Designing a nanobody against a DUF951 domain-containing protein

The target is a DUF951 domain-containing protein from Bacillota.

Target sequence: MRAYQKGTVIQMKKPHACGKKEWLILRTGPEIHLRCLGCGQEQWMRRSEFDKRLRRIREEDGRFVSAHAEERSTPLD

Starting nanobody, numbered sequentially along the chain: QWQLVESGGGLVQAGGSLRLSCTASGFTGIILLMGWYRQTAGNEREWVADITRGGFAHSADSVKGRFTISRDNAKNTVYLQMNSLKPEDTAVYYCATIGRYSSSGLSWGQGTPVTVSS

Computed backbone of the complex, before any changes:
């Protein structure tokens, strides 16, 4: 799984109730502190739960890339 | 020790504009995120806008189209241009940052009051 840190923008697998899938990581640790980039609602969740819900991470150039690329990277001919 | 220093608050009539600024004075590290929250008496702080080091800005739906955030990385300064102000924008505005090596989440300024009169 790709690394993430505080200040990283991420995309969840399911949208928040406000319709946005993008969240900002405010803090990392045993729990992840997040803020929705649509409505500003904040959440805490266990790191294990966060890792399951995480779909994509935004890189510095603004592109979203898969967070689980290594787990999905089965060689294809 | 470094600190966040806000300025630009004050009294303005509805429909008017203000420009807030916040400088991370004395800071020598990398600031990953700079932004603004606001707070009215008896309520939790409400996120307003933030901007990453790379220049990607986000803002709350309630201020989209009216508030513009920008930053100057060389000066460790963030700006909030507030246009078309409404009485409901009245609050204390707090600068907030995430440093690369800070041990906690957001670091906060002391706040700058903004009053929008009808």
């Amino acid at each position: 799984m790709r690394a993430y840190q505080k200040g990283t923008v991420i995309q969840m697998k399911k949208p928040h109730a406000c319709g946005k899938k993008e969240w900002l990581i405010l803090r990392t640790g045993p729990e992840i502190h997040l803020r929705c980039l649509g409505c500003g609602q904040e959440q805490w969740m266990r790191r294990s739960e966060f890792d399951k819900r995480l779909r994509r991470i935004r890189e510095e150039d603004g592109r979203f890339v898969s967070a689980h690329a290594e787990e999905r990277s089965t060689p294809l001919d | 020790q470094w600190q966040l220093v806000e300025s630009g608050g004050g009294l303005v009539q509805a429909g008017g504009s203000l420009r807030l600024s916040c400088t991370a004075s004395g800071f020598t590290g990398i600031i990953l995120l700079m932004g603004w929250y606001r707070q009215t008496a008896g309520n939790e702080r409400e996120w307003v806008a933030d901007i990453t080091r790379g220049g990607f800005a986000h803002s709350a739906d309630s201020v989209k189209g009216r508030f513009t955030i920008s930053r100057d990385n060389a000066k460790n300064t963030v700006y909030l241009q507030m246009n078309s102000l409404k009485p409901e924008d009245t609050a204390v505005y707090y600068c907030a940052t995430i440093g690369r090596y800070s041990s906690s989440g957001l670091s906060w300024g002391q706040g700058t009051p903004v009053t929008v009169s009808s």

All structures and binding effects described here are computed, not measured.

Is L106V, in the binder's CDR3, predicted to be deleterious to binding?

Result: Yes, deleterious. L106 rests against target L26, a natural pairing of hydrophobic side chains. With valine, the nanobody cannot be placed reliably on the target, perhaps because the shorter side chain falls short of its partner.

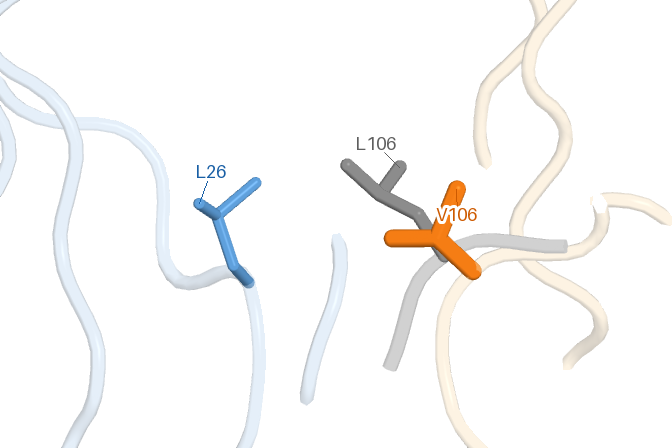
L106V near target L26, overlaid on the earlier pose, with the old side chain gray, the new one orange and target residues blue. Each close-up shows one of several predicted models, with close polar atoms joined by dashes; the text counts only contacts that most of the models share.

How would you characterise the effect of L106W at the same position?

Result: Unfavourable: predicted binding suffers. Tryptophan has ample reach for target L26, yet the binding pose is again uncertain. Since smaller and larger hydrophobic residues both lose, leucine's shape seems to matter, and L106 stays.

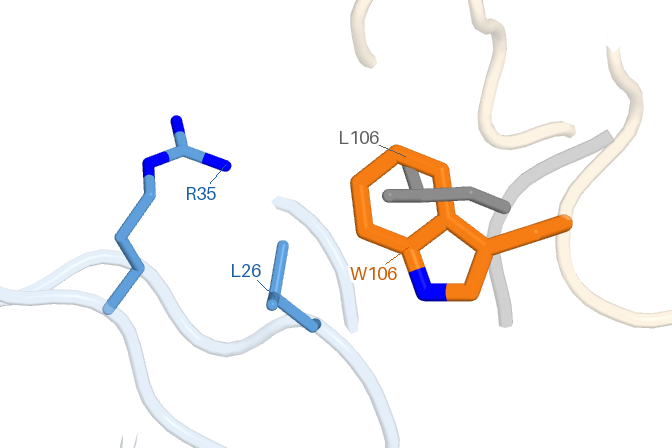
L106W overlaid on the earlier pose, with target L26 and R35.

Should F56L, in the binder's CDR2, be considered a gain-of-binding variant?

Result: No, it is predicted to lose binding. F56 lies against target R58, D61 and G62, where a flat ring can cover backbone and the carbon portions of charged side chains. Leucine gives no dependable pose, suggesting that hydrophobicity alone is insufficient.

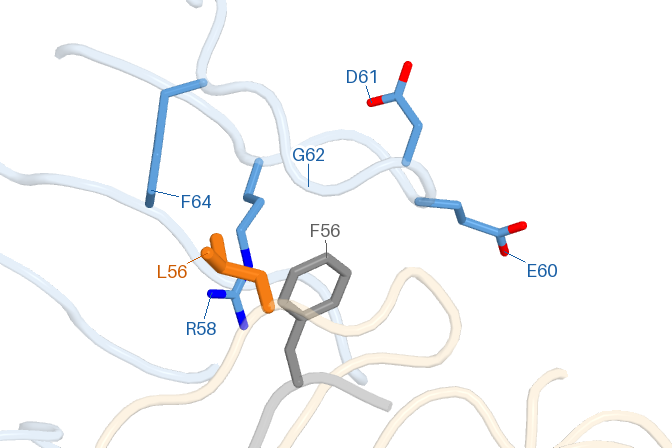
F56L with target R58, E60, D61, G62 and F64.

Is D50E, in the binder's CDR2, deleterious to binding?

Result: Yes, it is modelled as deleterious. D50 forms a salt bridge with target R35. Glutamate keeps the negative charge but leaves the complex poorly defined. Its extra carbon may put that charge in an awkward place.

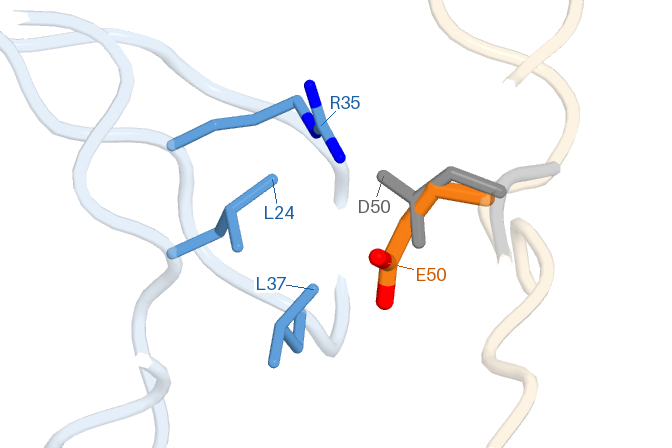
D50E overlaid on the earlier pose, with target L24, R35 and L37.

What effect does L33V, in the binder's CDR1, have on binding?

Result: Favourable: predicted binding improves. Leucine contacts target L24, whereas valine meets both L24 and G7. Elsewhere, binder D61 gains a hydrogen bond between its backbone and that of target G38. The smaller side chain may let the proteins settle closer together. L33V is carried forward in the best design so far.

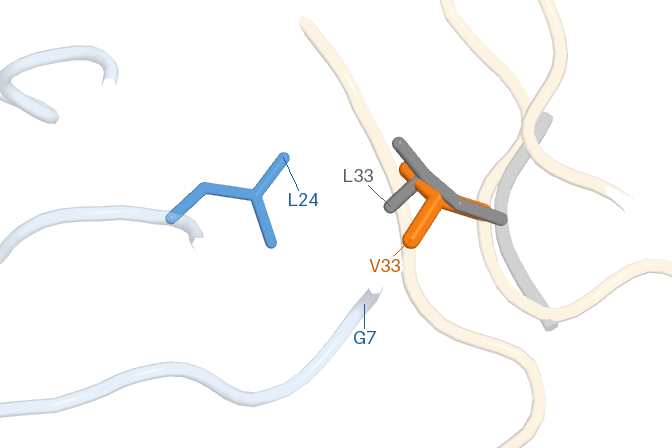
L33V with target G7 and L24.

Should I98P, in the binder's CDR3, count as a gain-of-binding variant?

Result: No, the computed loss is large. I98 nestles against target K6 and L26, and with proline no convincing arrangement emerges. Proline both removes the branched side chain and restricts the backbone, and either could be responsible.

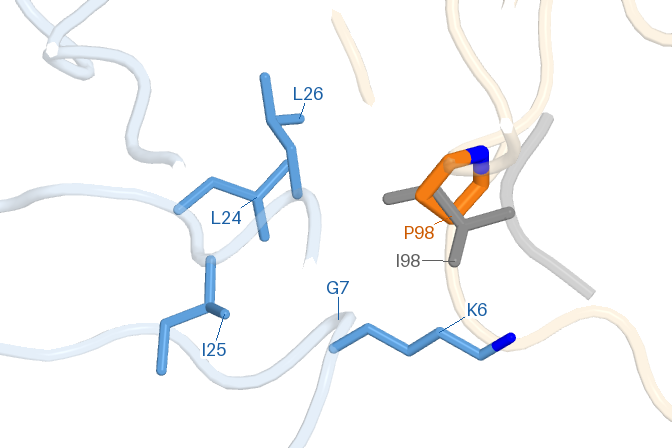
I98P overlaid on the earlier pose, with target K6, G7, L24, I25 and L26.

Is the binder edit F56N deleterious?

Result: Yes, predicted binding falls sharply. A small polar amide replaces the CDR2 ring that covers target R58, D61 and G62, and the pose becomes unreliable. Together with the leucine variant, this suggests a need for a broad aromatic face.

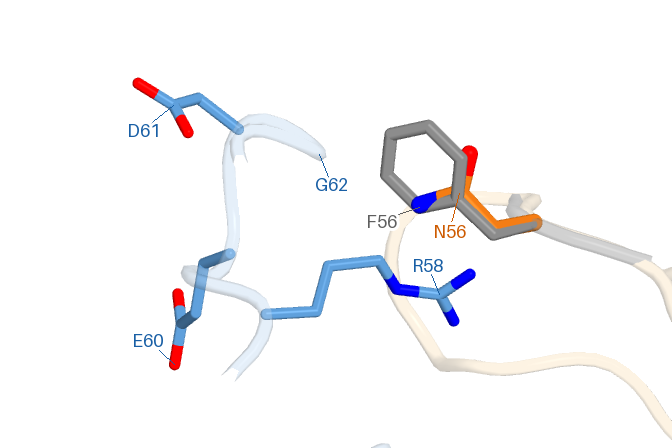
F56N overlaid on the earlier pose, with target R58, E60, D61 and G62.

How would you characterise G99E, in the binder's CDR3?

Result: Favourable: modelled binding improves. Glycine and glutamate make the same backbone hydrogen bond to target K6, so the contacts do not explain the gain. Glutamate might stiffen the loop or feel a distant attraction to positive charge, but no salt bridge appears. G99E joins L33V in the best design so far.

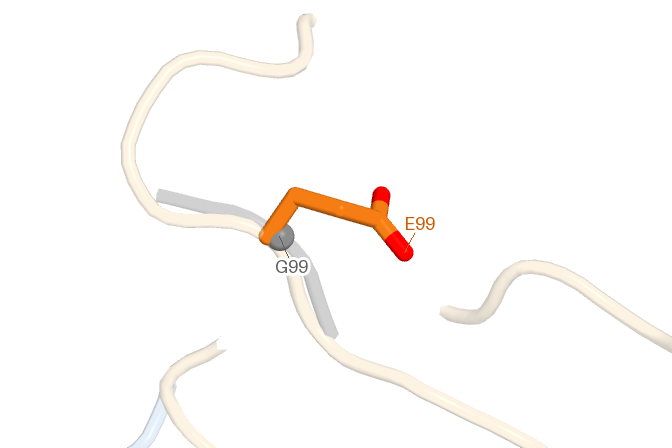
G99E, with no target residue near enough to draw.

Should V33L, which restores the binder's starting CDR1 residue, be considered a gain-of-binding variant now that E99 is present?

Result: No, it is predicted to lose heavily. Leucine keeps the contact with target L24 but gives up G7, and the backbone bond between binder D61 and target G38 disappears. This mirrors the earlier change and supports the idea that bulk here affects how the whole nanobody sits. V33 stays.

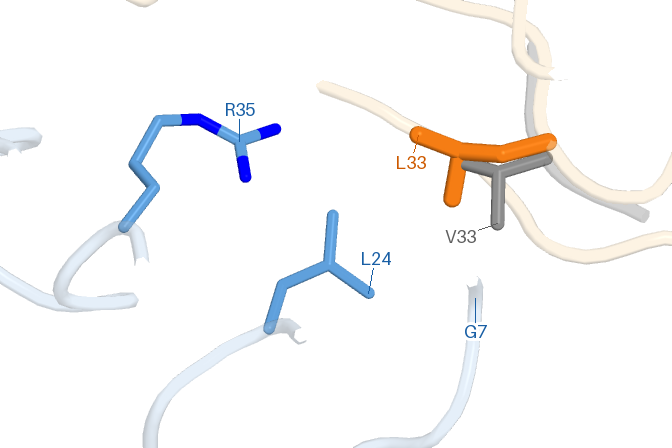
V33L with target G7, L24 and R35.

Is A57P, in the binder's CDR2, deleterious to binding?

Result: No; it is predicted to be advantageous. Neither alanine nor proline holds a lasting contact with the target, so any explanation is indirect. Proline may steady the backbone between binder F56 and H58, which both engage the target. The best design so far now carries L33V/A57P/G99E.

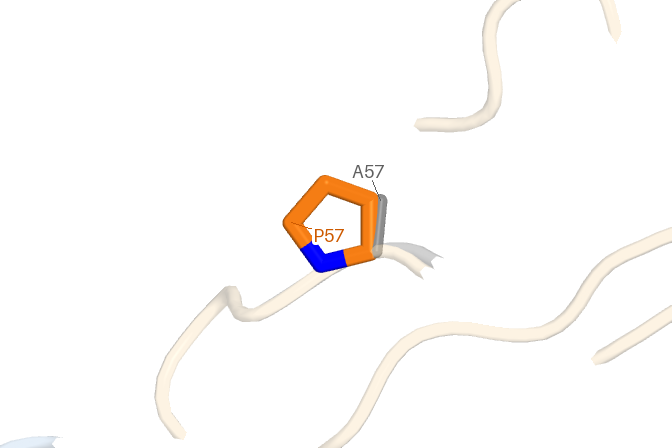
A57P, with no target residue near enough to draw.

What effect does the binder edit F56R have?

Result: Unfavourable: computed binding suffers greatly. Arginine could in principle pair with target E60 or D61, but it also brings positive charge near target R58 and removes the ring lying across R58, D61 and G62. No well-defined pose is found, consistent again with an aromatic preference.

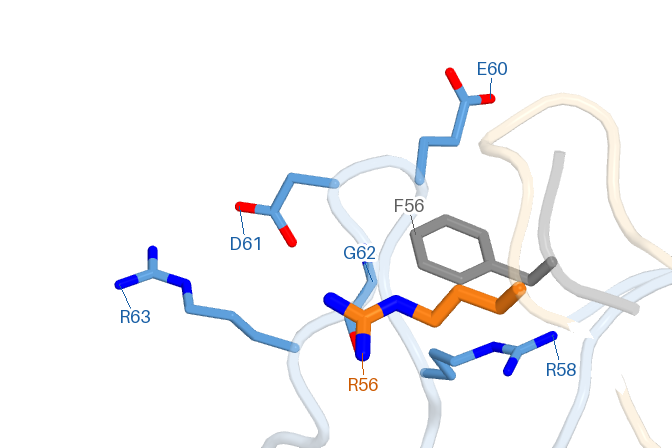
F56R with target R58, E60, D61, G62 and R63.

Should the binder's D50F be considered a gain-of-binding variant?

Result: No, the predicted loss is large. Phenylalanine trades the salt bridge with target R35 for hydrophobic contact with target L24. Binder H58 picks up target V9, while binder D61 loses both its backbone bond and its packing with target G38. The new contacts apparently cannot repay those lost.

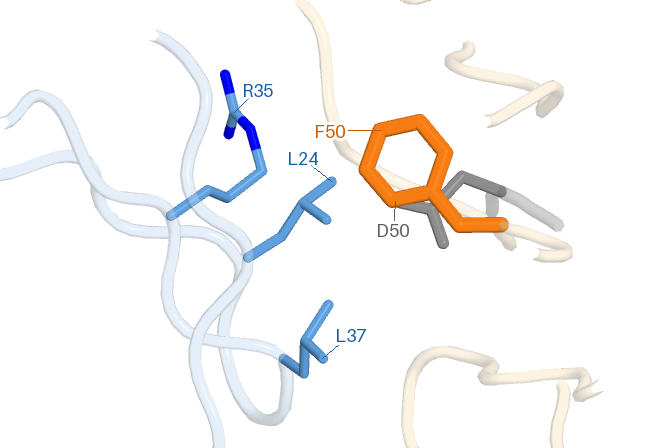
D50F with target L24, R35 and L37.

Is T52D, in the binder's CDR2, deleterious to binding?

Result: No, it is predicted to be about neutral. Threonine only grazes target G7, V9 and R58, whereas aspartate forms a salt bridge with that arginine. The cost of stripping water from the charges may cancel their attraction. The edit is not kept.

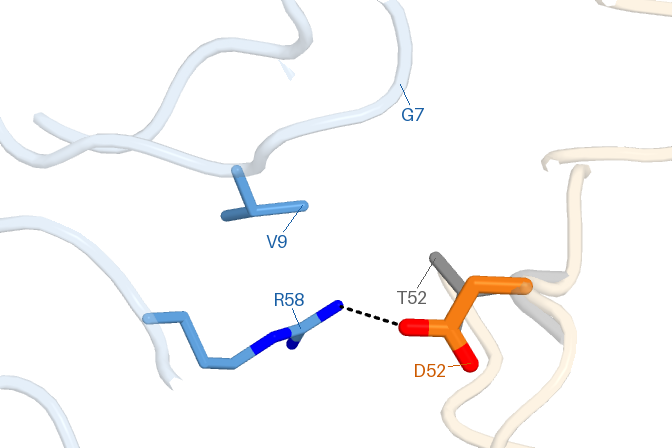
T52D with target G7, V9 and R58.

How would you characterise Y101D, in the binder's CDR3?

Result: Neutral: modelled binding is essentially unaltered. Tyrosine just brushes target K6, and aspartate has no persistent partner on the target. Binder S102 also loses a hydrogen bond to that lysine, so these contacts seem to contribute little. Y101 stays.

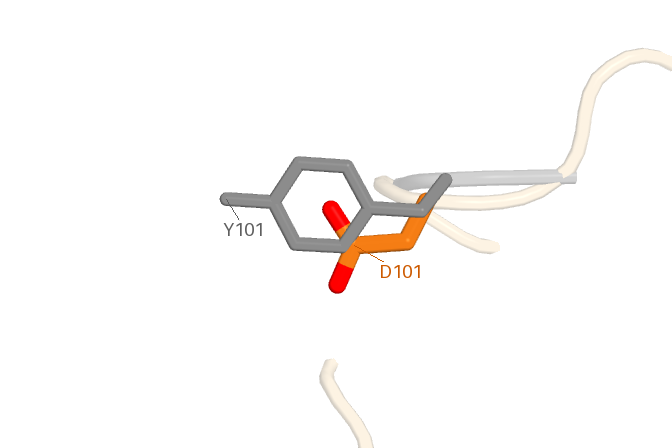
Y101D, with no target residue near enough to draw.

Should L32G, in the binder's CDR1, count as a gain-of-binding variant?

Result: No, expected binding drops steeply. L32 leans on target K6, whose long carbon chain offers a hydrophobic surface despite its charged tip. With glycine the nanobody's placement is uncertain, plausibly because that packing is gone and the loop is looser.

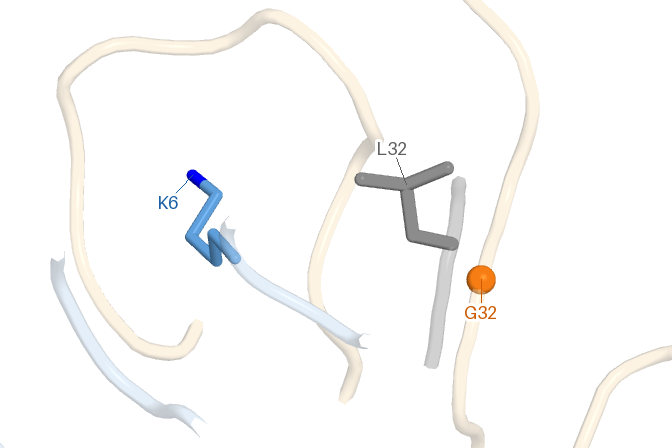
L32G with target K6.

Is H58N, in the binder's CDR2, deleterious to binding?

Result: Yes, strongly so in the prediction. Histidine contacts target L37 and hydrogen bonds to target R58. Asparagine retains the L37 contact but loses the bond, and binder D61 no longer packs against target G38. The ring probably supplies a reach and geometry that the amide lacks, and H58 stays.

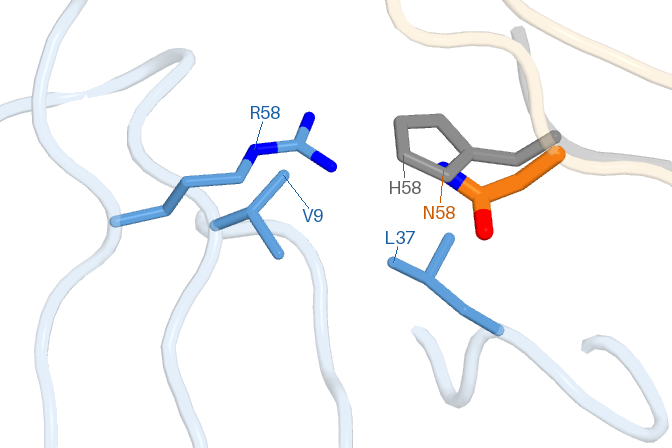
H58N with target V9, L37 and R58.

The best design overall is L33V/A57P/G99E. It is predicted to bind far better than the start, and its interface is modelled with confidence.

Final sequence: QWQLVESGGGLVQAGGSLRLSCTASGFTGIILVMGWYRQTAGNEREWVADITRGGFPHSADSVKGRFTISRDNAKNTVYLQMNSLKPEDTAVYYCATIERYSSSGLSWGQGTPVTVSS

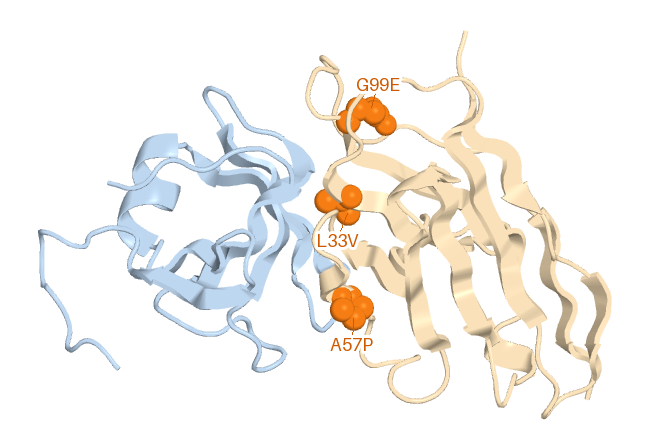
The final complex, with the target pale blue, the binder pale orange and the side chains of L33V/A57P/G99E as orange spheres.

Against this target, the predictions favor closely fitted hydrophobic residues around target K6, G7, L24 and L26. The binder supplies L32, I98 and a compact valine at 33. Leucine is also preferred to valine or tryptophan at binder position 106, although it is not among the final contacts. Binder E99 and S102 hold target K6 through backbone hydrogen bonds, with glutamate favored over glycine at 99.

In the binder's CDR2, they favor aspartate at 50 facing target R35, phenylalanine at 56 across target R58, D61 and G62, proline at 57, and histidine at 58 beside target L37 and R58. The framework also takes part, though no edit probes it: Y37 hydrogen bonds to target R35, W47 covers target R35, L37 and G40, and binder D61 meets target G38. Binder K64 lies near target K20, a possible source of repulsion.

The predictions argue against removing the side chain at binder position 32, returning to leucine at 33, placing proline at 98, or replacing D50, F56 or H58, where even fairly conservative edits lose. An added acid at 52 or 101 brings no clear computed benefit, even when it makes a salt bridge.